Side-chain swaps in a nanobody against a DUF2524 family protein

The target is a DUF2524 family protein from Bacillaceae: MNTNSIAHTLNRVQETIDFALNELMEVKIVRENDPTDYALAQKQLDDLTIELETLIEDSPIEERASLIEAQEKIREVQETMVRGI

The starting binder is a nanobody, numbered sequentially along its chain: QVQLQESGGGLVQAGGSLRLSCAASGTIDDIVITGWYRQAPGKERELVAGIIYSGNTGYADSVKSRFTISRDNAKNTVYLQMNSLKPEDTAVYYCAAWLLRNLSTPYWGQGTQVTVSS

Folding the sequences together gives this model.
């Protein structure tokens, strides 16, 4: 596992969290959302959860902290999206 | 613990402008959404505008094109620029902030009065 792969995945996690937070904001703030985009954000977070589990398993212990932090952020967003806001 | 302090409210003539400020202090690193709500006498609190930490913004239809939300990260402050003000914009304006670790319950400021005279 190389550092460039970890950095790329962490960038994708951040972009996906931004997308999901925007969909949450549309529901809570604008009270308007595209249900297709909300579902897409949920799907992308699910896919990243699986990818992060694999990446953590394949990474040296000293490189895992940022990946574990990303997992925790994703779980909080996923939980909020399921709860129905 | 997060504390929010609104400022910038006041009395203004219709057609005028005001800029509201929401200064955040405390354990602010986890704030991911900041929003402005308003409450007019006898009405329910309603959403005006919001901004996420990446910079994306959203607005209620009633204020689109007239109000602009923005953020100054160096000052930990979110602004609401209100242009072309109307008497129906008269309300107490409240700042709210959502933390990533608890998106279900925002922190609220105490509010700032905006009064728009005809």
């Amino acid at each position: 596992m190389n550092t460039n792969s970890i950095a790329h995945t962490l960038n994708r996690v951040q972009e996906t969290i931004d997308f999901a937070l925007n969909e949450l904001m549309e529901v809570k703030i604008v009270r308007e959302n595209d249900p297709t985009d909300y579902a897409l954000a949920q799907k992308q977070l699910d896919d990243l959860t699986i990818e992060l589990e694999t990446l953590i398993e394949d990474s040296p212990i000293e490189e895992r902290a940022s990946l574990i932090e990303a997992q925790e952020k994703i779980r909080e967003v996923q939980e909020t999206m399921v709860r129905g806001i | 613990q997060v504390q929010l302090q609104e400022s910038g409210g006041g009395l203004v003539q219709a057609g005028g402008s005001l800029r509201l400020s929401c200064a955040a202090s405390g354990t602010i690193d986890d704030i991911v959404i900041t929003g402005w709500y308003r409450q007019a006498p006898g009405k329910e609190r309603e959403l005006v505008a919001g901004i996420i930490y990446s910079g994306n913004t959203g607005y209620a239809d009633s204020v689109k094109s007239r109000f602009t939300i923005s953020r100054d990260n160096a000052k930990n402050t979110v602004y609401l620029q209100m242009n072309s003000l109307k008497p129906e914009d008269t309300a107490v304006y409240y700042c709210a902030a959502w933390l990533l670790r608890n998106l279900s319950t925002p922190y609220w400021g105490q509010g700032t009065q905006v009064t728009v005279s005809s």

Every structure and every effect on binding here is a computed judgment of a modelled interface, not a measurement.

The first variant changes the binder by Gly50 to Lys in CDR2, and what follows is a predicted impairment of binding. Glycine only grazes target Met25 and Ile29, and with lysine the complex cannot be placed reliably. A long, charged chain probably fits poorly beside these nonpolar residues. The starting binder remains the parent sequence, the best design so far, on which each new variant is built.

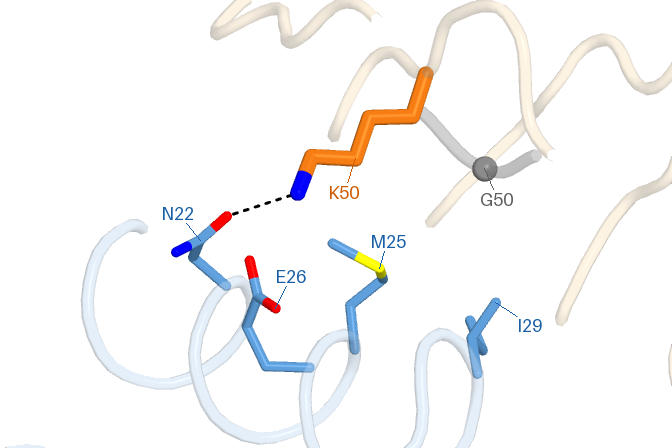
Gly50 to Lys, with the old residue gray, the new one orange, and target Asn22, Met25, Glu26 and Ile29 blue. In every panel, a dashed line is a polar contact in that particular model; the text counts only contacts that most of the models share.

As I read the prediction, Asn56 to Ile in CDR2 is a non-event for binding. Asparagine skims target Asn22 and Met25, while isoleucine rests against Asn22. Covering a polar amide with hydrocarbon may offer little, and the swap is dropped.

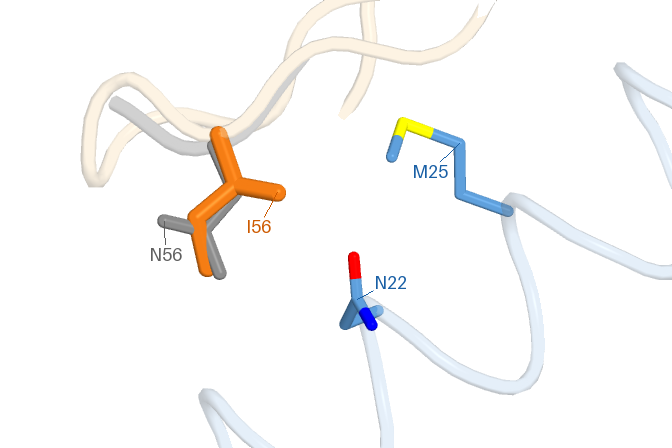
Asn56 to Ile, with target Asn22 and Met25.

The computed verdict on Asn56 to His is affinity-neutral. Histidine stays as loosely engaged with target Asn22 and Met25 as asparagine, and binder Ile52 loses contact with target Leu21. Position 56 seems peripheral, and it keeps its asparagine.

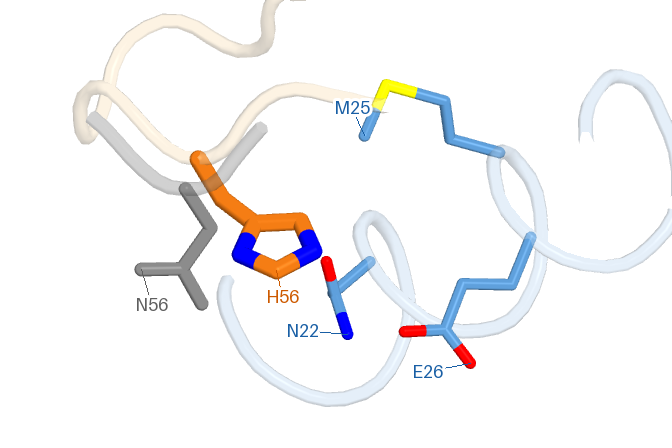
Asn56 to His, with target Asn22, Met25 and Glu26.

Swapping Ile51 to Tyr in CDR2 has no net effect on predicted binding. Either side chain hardly reaches target Met25. A hydrogen bond appears between binder Asn56 and target Asn22, without evident benefit, so the parent sequence stands.

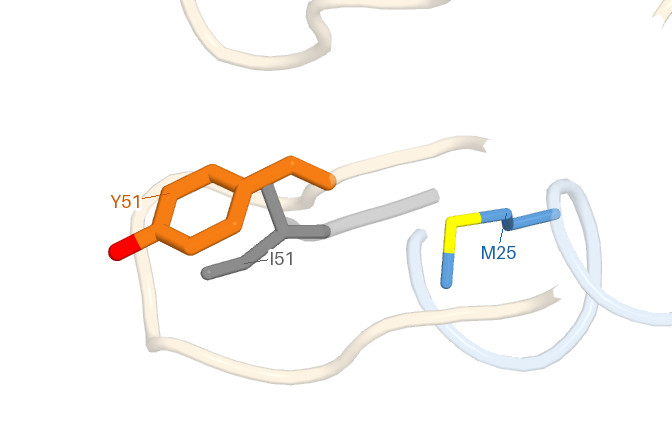
Ile51 to Tyr, with target Met25.

I read Leu100 to Phe with Arg101 to His, both in CDR3, as leaving modelled binding about where it is. Leucine lies against target Lys73, and phenylalanine extends that contact to Glu76 and Val77. Residue 101 only brushes target Glu76 in either form, while binder Val32 parts from target Leu21. Gains and losses may cancel, and neither swap is kept.

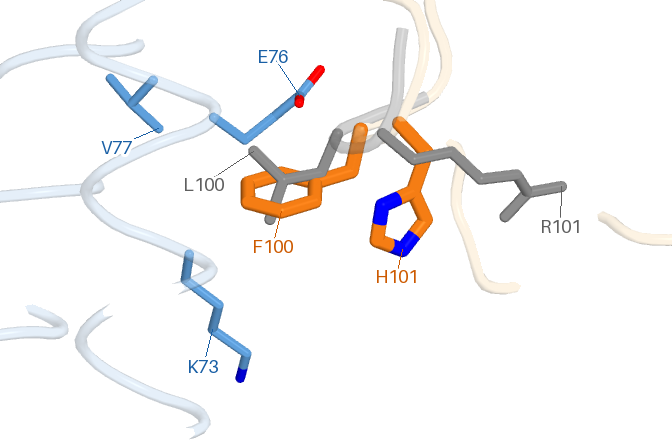
Leu100 to Phe and Arg101 to His, with target Lys73, Glu76 and Val77.

For Gly58 to Ser in CDR2 with Leu100 to Ile in CDR3, the computed call is affinity-enhancing. Glycine scarcely meets target Met25, Ile29 and Val30, whereas serine settles against Met25 and Ile29, perhaps filling a small gap. Isoleucine preserves the contact with target Lys73, and binder Arg101 gains salt bridges to target Glu69 and Glu72. Neither swap can be credited alone, and both enter the parent sequence.

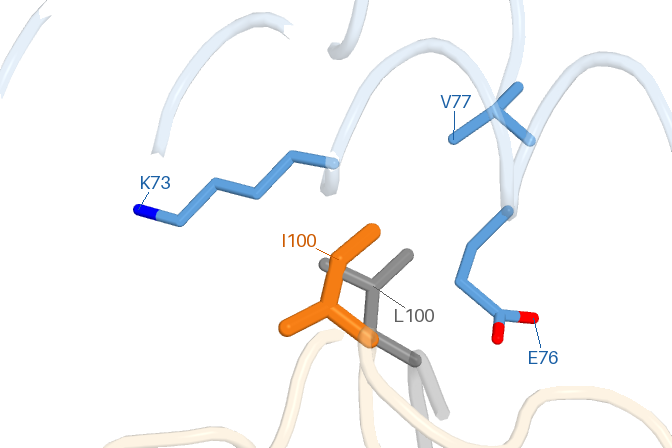
Leu100 to Ile, with target Lys73, Glu76 and Val77.

The binder next takes Val32 to Tyr in CDR1, with no net change in expected binding. Tyrosine keeps valine's contact with target Leu21, reaches Ile17 and hydrogen-bonds to Lys73. However, binder Arg101 loses its salt bridge to target Glu72, which may offset these additions. Valine stays.

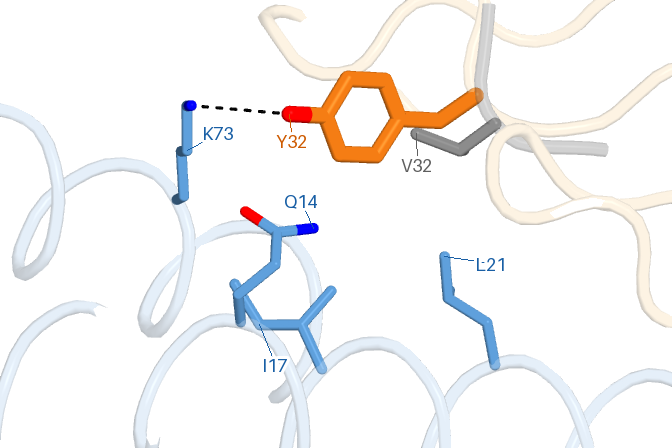
Val32 to Tyr, with target Gln14, Ile17, Leu21 and Lys73.

To my eye, Ile52 to Leu in CDR2 is a predicted gain for binding. Isoleucine sits against target Leu21 and Met25, and leucine adds Asn22, although binder Tyr53 comes away from target Gln14. Moving the branch farther from the backbone may suit this helix surface better. Leu52 is carried forward.

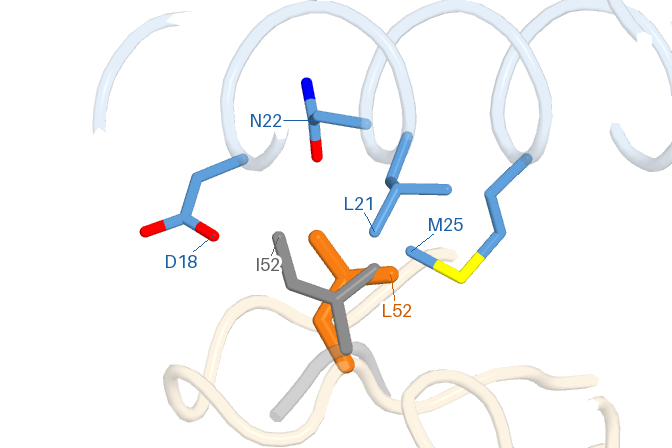
Ile52 to Leu, with target Asp18, Leu21, Asn22 and Met25.

Arg101 to Leu in CDR3 is computed to be affinity-enhancing. Arginine's salt bridge to target Glu69 gives way to leucine packing against target Glu72 and Lys73. Charged residues have hydrocarbon stems, and covering these may be worth more than an ion pair that competes with water. Leu101 joins the parent sequence.

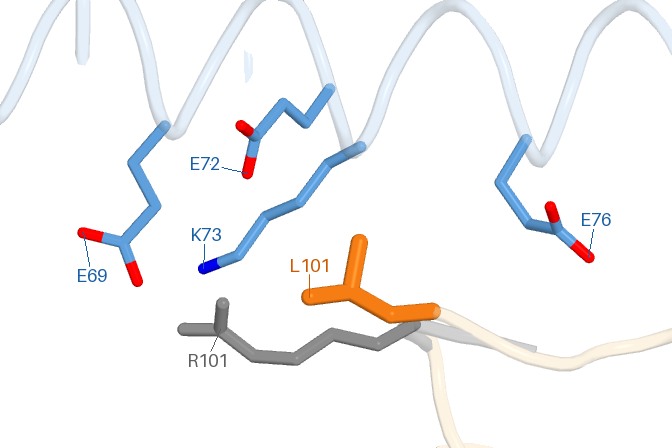
Arg101 to Leu, with target Glu69, Glu72, Lys73 and Glu76.

Changing Leu101 to Ile brings a predicted impairment of binding. The contacts with target Glu72 and Lys73 disappear, leaving a glancing approach to Glu76. Since the two side chains are isomers, shape probably matters here beyond greasiness. Leucine is retained.

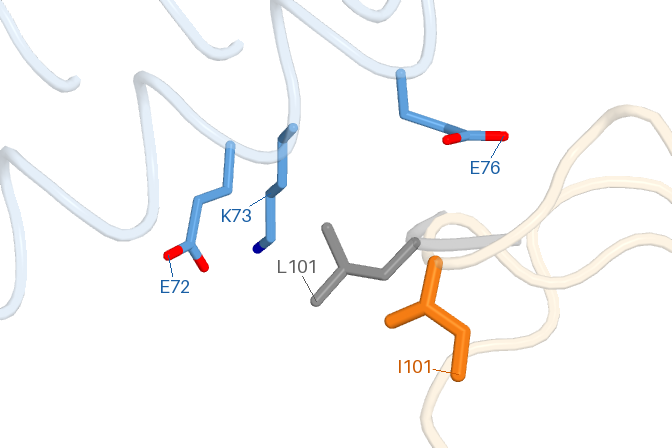
Leu101 to Ile, with target Glu72, Lys73 and Glu76.

I see Ile100 to Tyr in CDR3 as a large loss for predicted binding. Tyrosine still meets target Lys73 and adds Ile17, and binder Tyr53 gains hydrogen bonds to target Gln14 and Asp18. Yet binder Leu101 loses its hold on target Glu72 and Lys73. Phenylalanine is tolerated at 100 in the earlier paired swap, so the trouble may lie in the hydroxyl or in disturbing Leu101, rather than in the ring as such. Isoleucine stays.

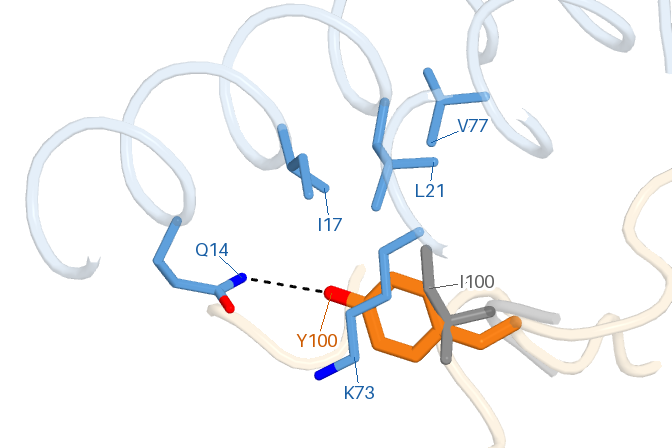
Ile100 to Tyr, with target Gln14, Ile17, Leu21, Lys73 and Val77.

The prediction for Leu103 to Asp in CDR3 is strongly affinity-reducing. Leucine lies across target Glu76, Val77 and Thr80, with a backbone hydrogen bond to Glu76. Aspartate instead forms a salt bridge with target Arg83 but sits near the like-charged Glu79. Binder Ile100 and Leu101 lose target Lys73 and Glu72 respectively, and binder Asp61 nears another acid, target Glu32. Binder Tyr53 again bonds to target Gln14 and Asp18, but losing a nonpolar anchor apparently outweighs that. The variant is discarded.

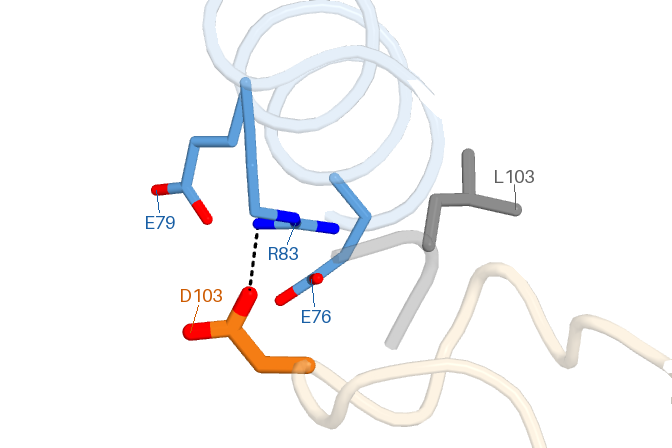
Leu103 to Asp, with the old binder laid onto the new pose and target Glu76, Glu79 and Arg83 drawn.

The binder is changed by Ser54 to Thr in CDR2, and predicted binding is enhanced. Serine hardly reaches target Asp18, while threonine, with its extra methyl, rests on it. Binder Ile33 gains contact with target Met25, and binder Tyr53 hydrogen-bonds to target Gln14 and Asp18. Those bonds also occur in poorer variants, so it may matter that here they come with CDR3's contacts intact. Thr54 is carried forward.

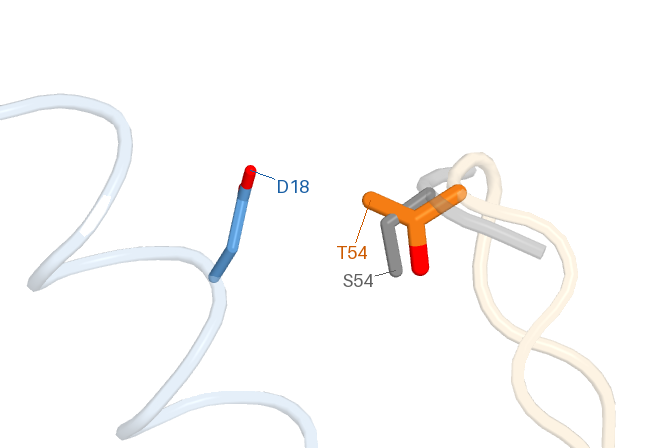
Ser54 to Thr, with target Asp18.

By my reading, Tyr59 to Val in CDR2 makes no real difference to modelled binding. Both residues stay at the fringe of target Ile29 and Val30. Binder Leu103 gives up a contact it has by now made with target Leu21, at no evident cost. The parent sequence is unchanged.

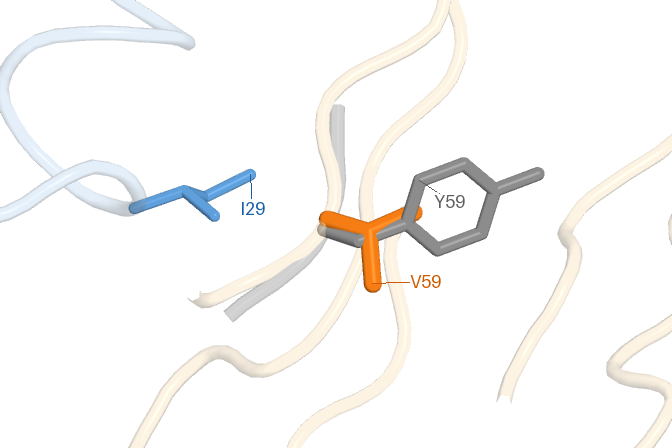
Tyr59 to Val, with target Ile29.

Leu103 to Asn is computed as sharply affinity-reducing. Leucine's packing on target Leu21, Glu76, Val77 and Thr80, and its backbone bond to Glu76, are exchanged for hydrogen bonds to Thr80 and Arg83. Binder Ile100 shifts from target Lys73 to Thr80, and binder Tyr53 picks up target Leu21, while binder Ser58 and Leu101 lose target Met25 and Glu72 respectively. Asparagine is uncharged, which suggests that lost nonpolar packing is the problem it shares with aspartate. Leucine remains.

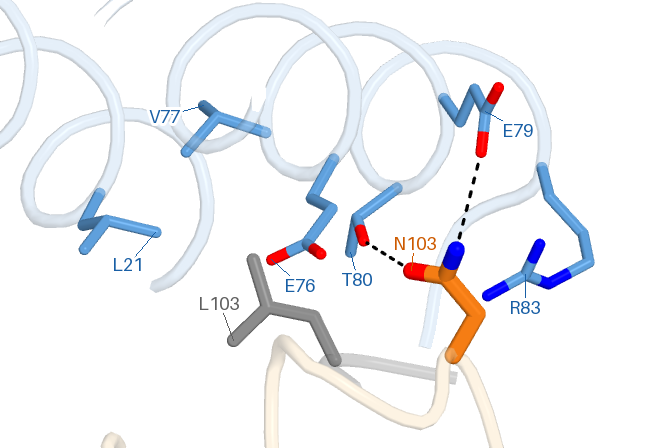
Leu103 to Asn, with target Leu21, Glu76, Val77, Glu79, Thr80 and Arg83.

Swapping Trp98 to Tyr along with Leu103 to Val, both in CDR3, impairs expected binding. Tyrosine keeps tryptophan's contact with target Ile85. Valine retains target Leu21, Thr80 and the backbone bond to Glu76, but no longer packs against Glu76 or Val77, and binder Ser58 loses target Met25. Valine may be too short, though the two effects cannot be separated. Neither swap is kept.

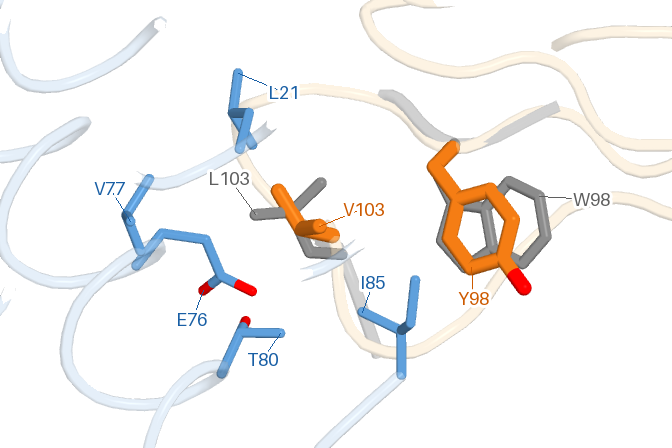
Trp98 to Tyr and Leu103 to Val, with target Leu21, Glu76, Val77, Thr80 and Ile85.

I take Gly50 to Ala in CDR2 as a non-event for predicted binding. Where glycine skims target Met25 and Ile29, alanine's methyl leans on Met25. The site appears to have room for a methyl, though not for lysine. Glycine stays.

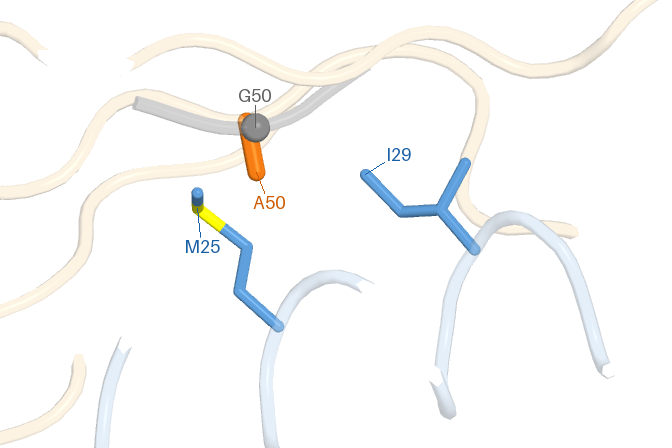
Gly50 to Ala, with target Met25 and Ile29.

The computed verdict on Ser104 to Phe in CDR3 is affinity-reducing. Serine only brushes target Glu76 and Arg83, whereas phenylalanine lies against Arg83. The contacts do not explain the decline, and the swap is dropped.

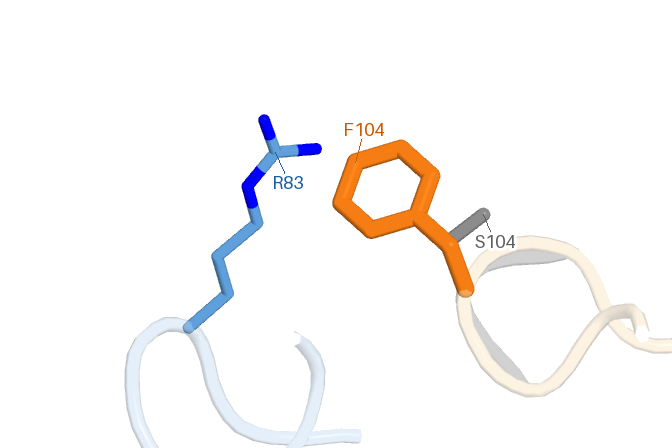
Ser104 to Phe, with target Arg83.

Changing Trp98 to Lys in CDR3 severely impairs predicted binding. Tryptophan rests on target Ile85, which lysine scarcely reaches, and binder Ile33 loses target Met25. A flexible, charged chain probably cannot replace the broad ring against a nonpolar partner. Tryptophan is retained.

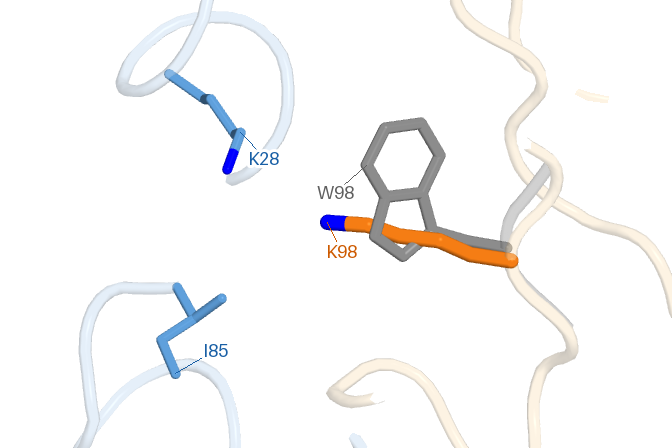
Trp98 to Lys, with target Lys28 and Ile85.

The best design overall carries Ile52 to Leu, Ser54 to Thr, Gly58 to Ser, Leu100 to Ile and Arg101 to Leu. It is predicted to bind far better than the starting nanobody, and its interface is modelled with confidence.

Its sequence is: QVQLQESGGGLVQAGGSLRLSCAASGTIDDIVITGWYRQAPGKERELVAGILYTGNTSYADSVKSRFTISRDNAKNTVYLQMNSLKPEDTAVYYCAAWLILNLSTPYWGQGTQVTVSS

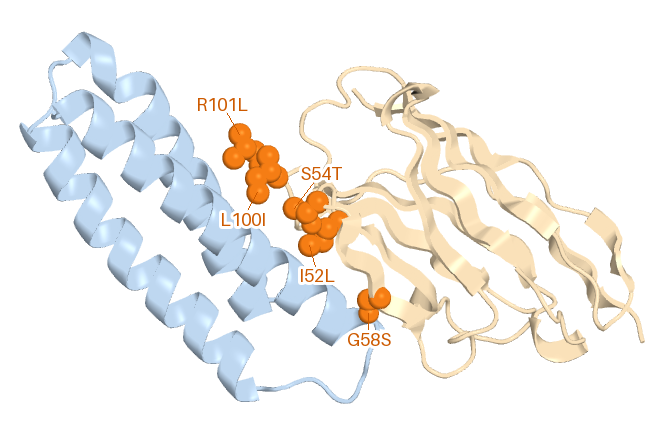
The whole final complex, with the target pale blue, the binder pale orange and the side chains that differ from the start as orange spheres.

Against this target, the predictions favor closely fitted nonpolar side chains in CDR3, even opposite charged residues. They favor leucine at binder position 103, spanning target Leu21, Glu76, Val77 and Thr80, and leucine at 101, covering target Glu72 and Lys73. Binder Trp98 supplies a broad ring for target Ile85, and binder Ile100 an aliphatic partner for target Lys73.

In CDR2, they favor leucine at 52 against target Leu21, Asn22 and Met25, and threonine at 54 against target Asp18, with binder Tyr53 hydrogen-bonding to target Gln14 and Asp18. The small binder Ser58, supported only jointly with Ile100, meets target Met25 and Ile29 and hydrogen-bonds to Glu26. Binder Val32, Ile33 and framework Leu47 complete the nonpolar cover over target Leu21, Met25, Lys28 and Ile29.

On the binder, the predictions disfavor aspartate or asparagine at 103, lysine at 50 or 98, tyrosine at 100, isoleucine at 101 and phenylalanine at 104, and are indifferent to the swaps tried at 32, 51, 56 and 59. Extra contacts alone do not ensure a predicted gain, least of all when they come at the expense of packing by Leu101 and Leu103.